Editing a minibinder against a CAT RNA-binding domain protein

The target is a CAT RNA-binding domain-containing protein from Enterococcus faecium.

Target sequence: MKIDKILNNNVVISKNGFGEEVVCMGRGLAFQKKIGDEISPEAVQKEFVLRDSFAKNQFQQLMADIPAEEM

Starting binder: SNEIIKAIKKEIKDIRKQIRPLLKILFKDYMKLSEEEEDDDDEEERKIQVIIILILIPRIQILVKDLKSLRKILKELEQ

All structures here are computed, and every change in binding is a prediction model's assessment of the interface, not a measurement.

The first mutant is L23A, and predicted binding goes down. L23, on the binder's first helix, rests against target I66, whereas alanine only grazes target M71. Binder F27 also loses its hold on target M63 and M71, so the leucine probably supports a hydrophobic cluster larger than its own contact. The starting design remains the incumbent.

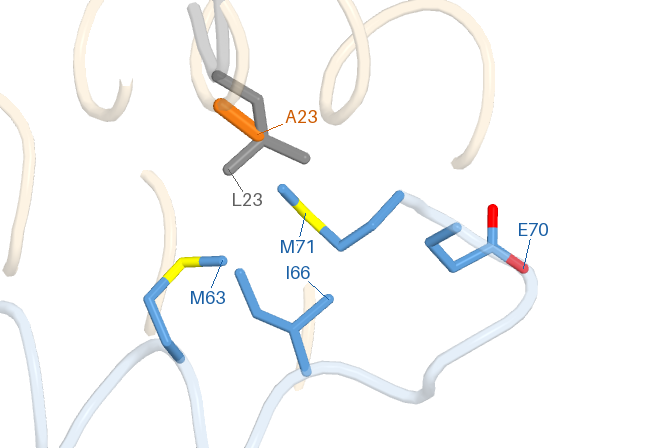
L23A, with the old side chain in gray, the new one in orange, and target M63, I66, E70 and M71 in blue. Throughout, dashed lines are the polar contacts of just the one model drawn; the text follows the consensus of the predictions, so the two can differ.

When L33S is modeled, the complex is destabilized. Leucine lies against target D52 and K56, but the small, polar serine finds no lasting partner. The binder shifts, and although it makes some new contacts, its L23 leaves target I66 and its Y30 leaves target K56 and F59. Bulk at position 33 seems to help seat the first helix.

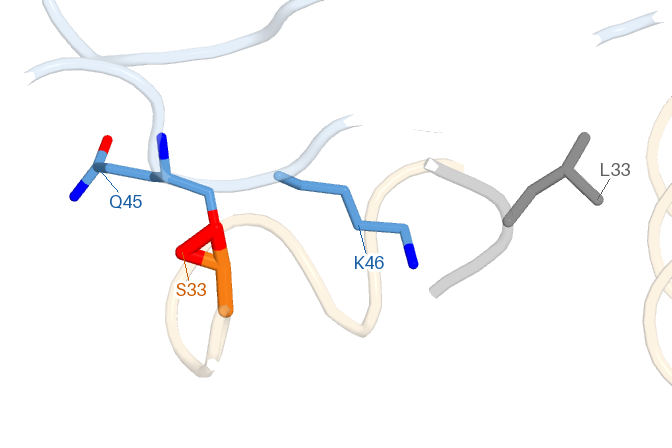
L33S, with the old binder laid onto the new pose and target Q45 and K46 drawn.

Following I62D and K75R together, predicted binding is enhanced, and this mutant becomes the incumbent. Both positions are on the binder's second helix, and neither touches the target consistently before or after. The contacts do not explain the gain, and neither edit can be credited alone.

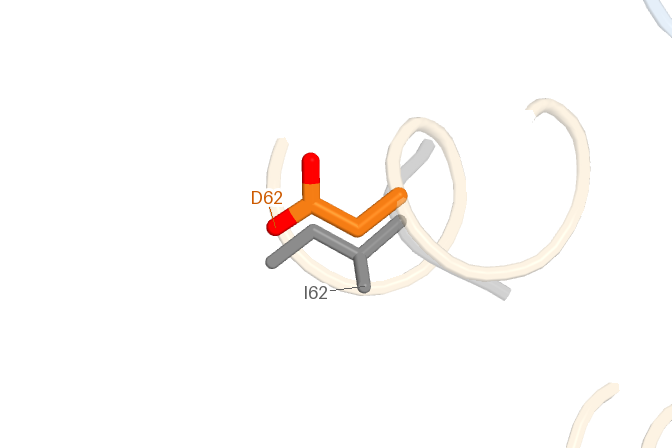
I62D, with no target residue near enough to be drawn.

For I57L, expected binding falls below the incumbent's. Either side chain reaches from the second helix to target Q58 and L62, and the mutant even adds packing elsewhere, including binder I55 on target M25. Isoleucine's branching may fit better, but the contacts give no clear reason.

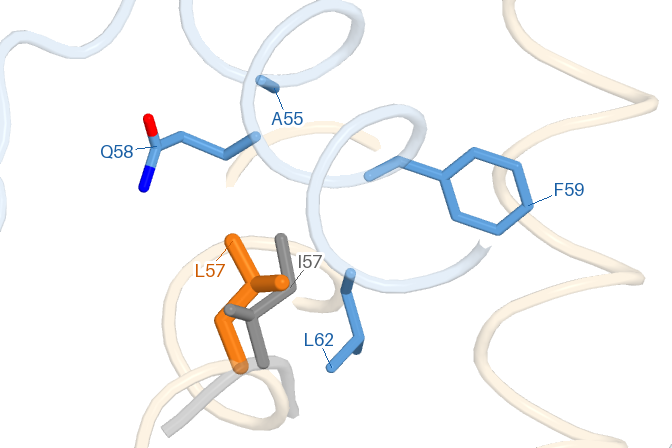
I57L beside target A55, Q58, F59 and L62.

Modeling R16K with L54F destabilizes the complex severely. In the incumbent, R16 on the first helix forms a salt bridge with target E70, and L54 on the second nestles among target F48, L50, F54 and A55. The mutant cannot be placed reliably, so its contacts are unknown. A phenyl ring could crowd that hydrophobic patch, or lysine could pair less well with the glutamate, but the two effects cannot be separated.

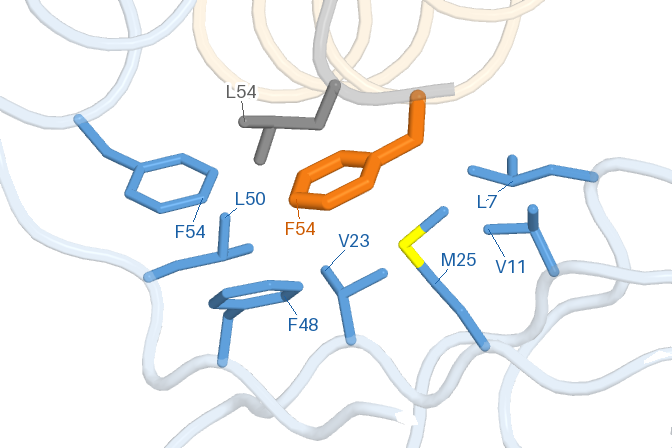
L54F among target L7, V11, V23, M25, F48, L50 and F54.

Following R16A and Y30P, predicted binding is greatly reduced. Alanine cannot make the salt bridge to target E70, and proline replaces a tyrosine that lies against target K56 and F59 and hydrogen-bonds to Q60. Lacking a backbone NH, proline may also distort the first helix. No trustworthy arrangement of the complex emerges, and either edit could be responsible.

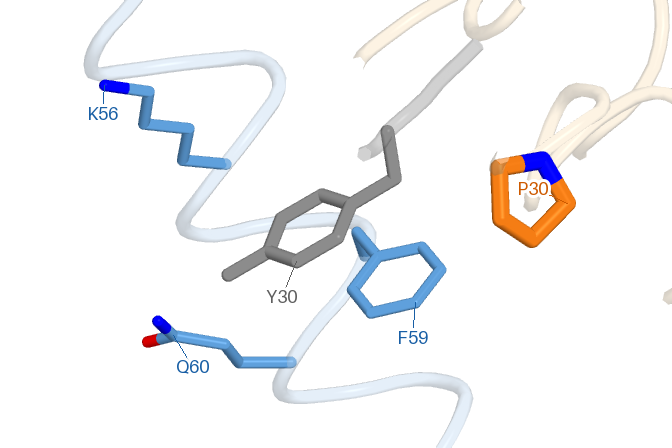
Y30P, with the mutant laid onto the earlier design's pose beside target K56, F59 and Q60.

With I55L, the predicted direction is downward. Isoleucine on the second helix touches V11 in a target strand, and leucine keeps that contact while adding target M25. The contacts leave the loss unexplained, a reminder that touching more residues need not mean fitting better.

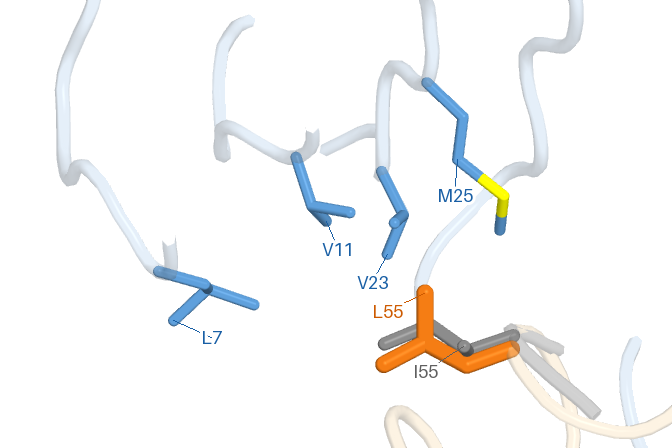
I55L near target L7, V11, V23 and M25.

When Y30W is modeled, the complex is strongly destabilized. Tryptophan still meets target K56 and F59 but gives up the hydrogen bond to Q60. That bond may be only part of so large a loss, with the broader ring perhaps sitting awkwardly in tyrosine's place.

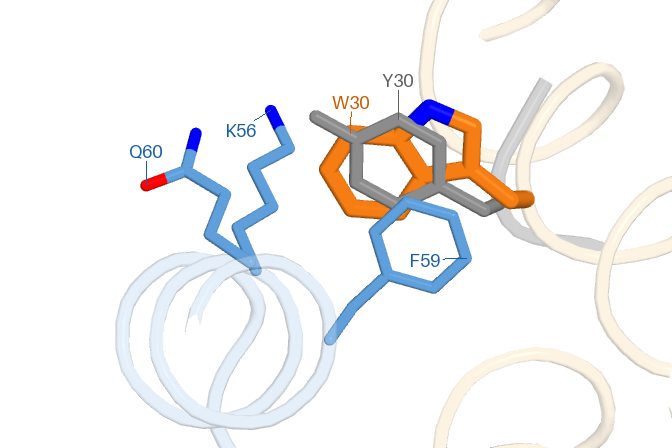
Y30W beside target K56, F59 and Q60.

After Y30G, computed binding is reduced. With no side chain, the position loses target K56 and Q60 and only brushes F59. Binder F27 also loses target F59, and new contacts from binder L23, L26 and L33 apparently do not compensate. Still, glycine costs less than tryptophan, suggesting that an ill-fitting side chain here can be worse than none.

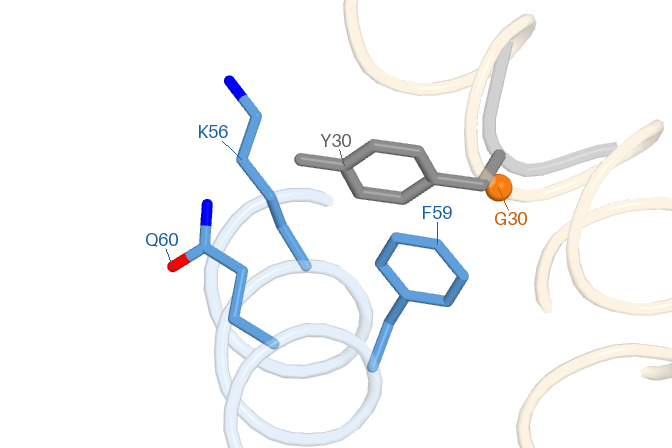
Y30G with target K56, F59 and Q60.

Y30K sends predicted binding sharply downward. Where tyrosine has defined contacts with target K56, F59 and Q60, the mutant has no dependable docking position at all. One plausible reason is that lysine both removes the ring and brings a positive charge close to target K56.

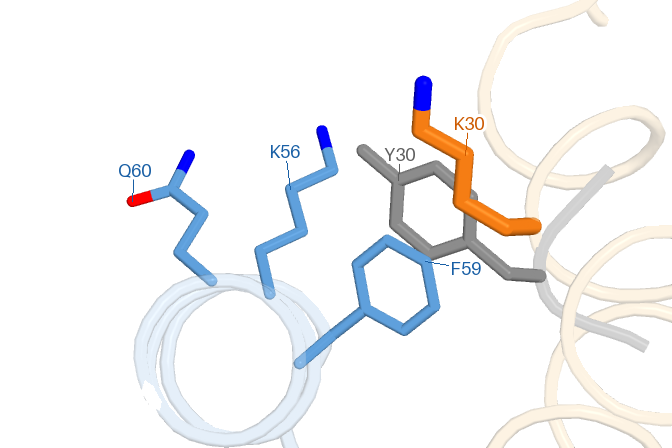
Y30K and target K56, F59 and Q60.

When K68R is modeled, the complex is essentially unaffected. On the second helix, arginine reproduces lysine's salt bridge to target D65 and its hydrogen bond to that residue's backbone, though it no longer leans on target P67. Either positive side chain seems to serve, and the incumbent keeps its lysine.

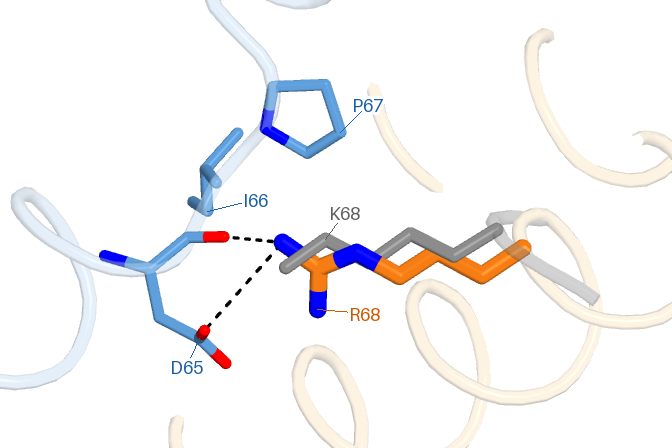
K68R next to target D65, I66 and P67.

Following I57F, expected binding is much reduced. Isoleucine fits against target Q58 and L62, whereas the phenylalanine mutant cannot be positioned with any certainty. Taken with the leucine result, this suggests a site that is particular about shape and has little room for a ring.

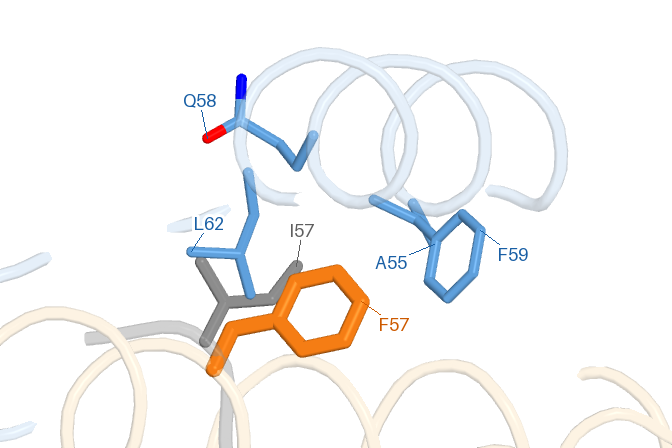
I57F, with the mutant laid onto the earlier design's pose beside target A55, Q58, F59 and L62.

For Y30M, predicted binding declines. Methionine preserves the packing on target K56 and F59 but not the hydrogen bond to Q60, and binder K47 slips off target L50. A flexible hydrophobic chain appears to be only a partial substitute for tyrosine's ring and hydroxyl.

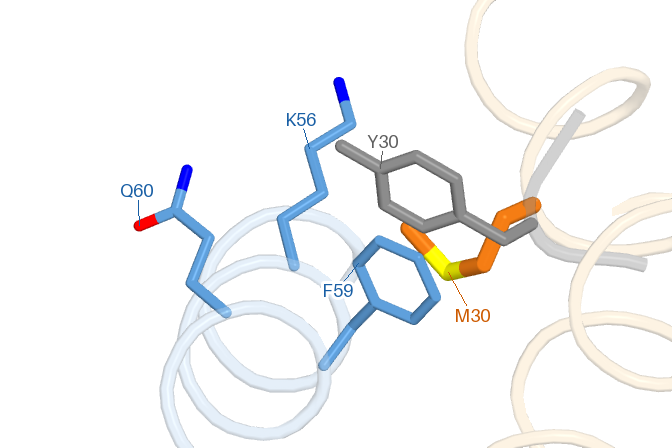
Y30M alongside target K56, F59 and Q60.

When P58M and R71N are modeled together, the complex is heavily destabilized. Both sit on the second helix. Methionine keeps proline's contacts with target K46 and F48 but loses M25, and the short, neutral asparagine gives up arginine's salt bridges to target E69 and E70. Binder L54 gains target Q58, while binder V50 and I55 let go of target D52 and V11, respectively. The missing charge pairs are a plausible cause, but the loss cannot be assigned to either edit alone.

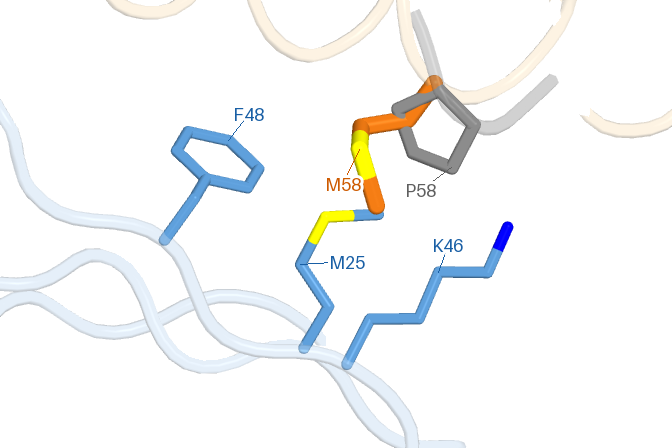
P58M beside target M25, K46 and F48.

Following V50M, computed binding is enhanced, and the edit joins I62D and K75R in the incumbent. Valine on the second helix touches target L50, R51 and D52, and methionine keeps these while extending to A55. Nearby, binder L54 trades target L50 for Q58. The longer, adaptable side chain probably fills space that valine leaves open.

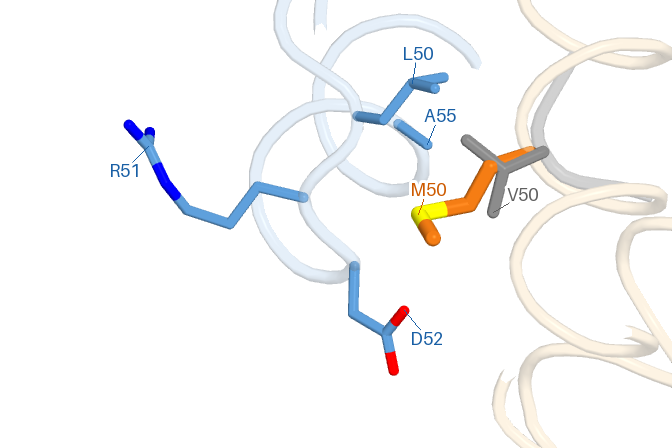
V50M among target L50, R51, D52 and A55.

With L33F, predicted binding moves upward, and this edit is carried forward too. Phenylalanine retains leucine's contacts with target D52 and K56 and adds A55, while binder R46 no longer sits near the like-charged target K56. Broader packing and less repulsion may both contribute, consistent with the loss when serine shrinks this position.

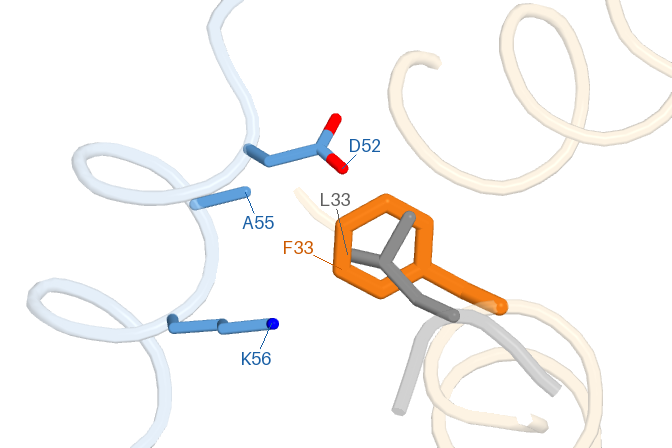
L33F beside target D52, A55 and K56.

When P58G is modeled, the complex is stabilized, giving a new incumbent. Proline sits against target M25 and F48, whereas glycine only skims these and K46. Some neighboring packing goes too, between binder L54 and target V23 and between binder I55 and target M25. In exchange, binder Q61 hydrogen-bonds to target K46 and Q58, and binder D62, introduced earlier, forms a salt bridge with target K46. A tiny, flexible residue in place of proline plausibly lets this stretch of helix settle where its polar side chains can reach their partners. The mutant carrying P58M gains none of these bonds, so removing the proline may not be enough by itself.

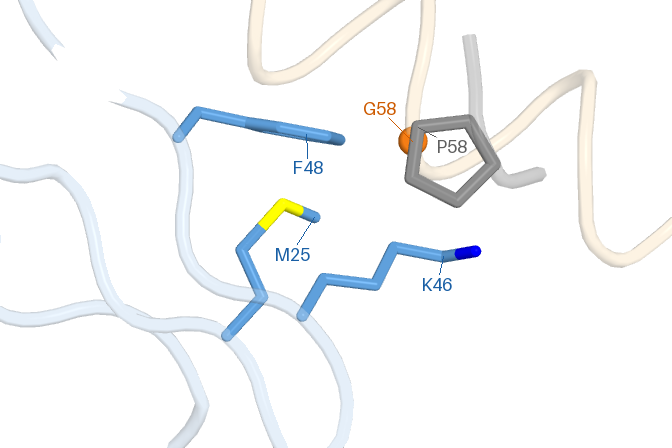
P58G beside target M25, K46 and F48.

This last incumbent is the best design overall. It carries L33F, V50M, P58G, I62D and K75R, has a confidently modeled interface, and is predicted to bind far better than the starting design.

Final binder: SNEIIKAIKKEIKDIRKQIRPLLKILFKDYMKFSEEEEDDDDEEERKIQMIIILILIGRIQDLVKDLKSLRKILRELEQ

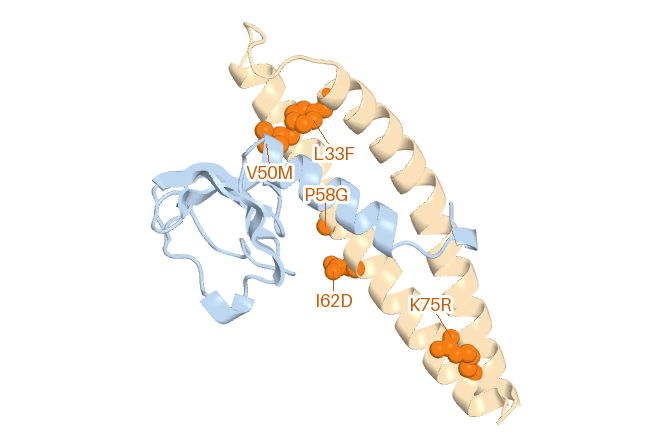
The whole final complex, with the target in pale blue, the binder in pale orange, and the side chains that differ from the start as orange spheres.

Against this target, the predictions favor a closely fitted hydrophobic face spread over two helices. On the binder's first helix, that means L23 against target I66, L26 and F27 around target F59, tyrosine at 30 against target K56 and F59, and a large hydrophobic side chain such as phenylalanine at 33, beside target D52. On the second, they favor methionine at 50 reaching target A55, and isoleucines at 55 and 57 against target V11 and L62, respectively, with L54 retained between target F48, F54 and A55. Glycine is preferred to proline at 58.

Around that face, the favored design matches the target's charges. Binder R16 and R71 pair with target E70, and R71 also with E69. Lysine or arginine at 68 meets target D65, binder R46 and K47 meet target D52 and E21, and binder Q61 and D62 engage target K46.

The predictions argue against shrinking binder positions 23 or 33, replacing Y30, swapping leucine for isoleucine at 55 or 57, or putting a ring at 57. A ring at 54, methionine at 58 and loss of the arginines at 16 or 71 also look risky, though each is seen only alongside another edit.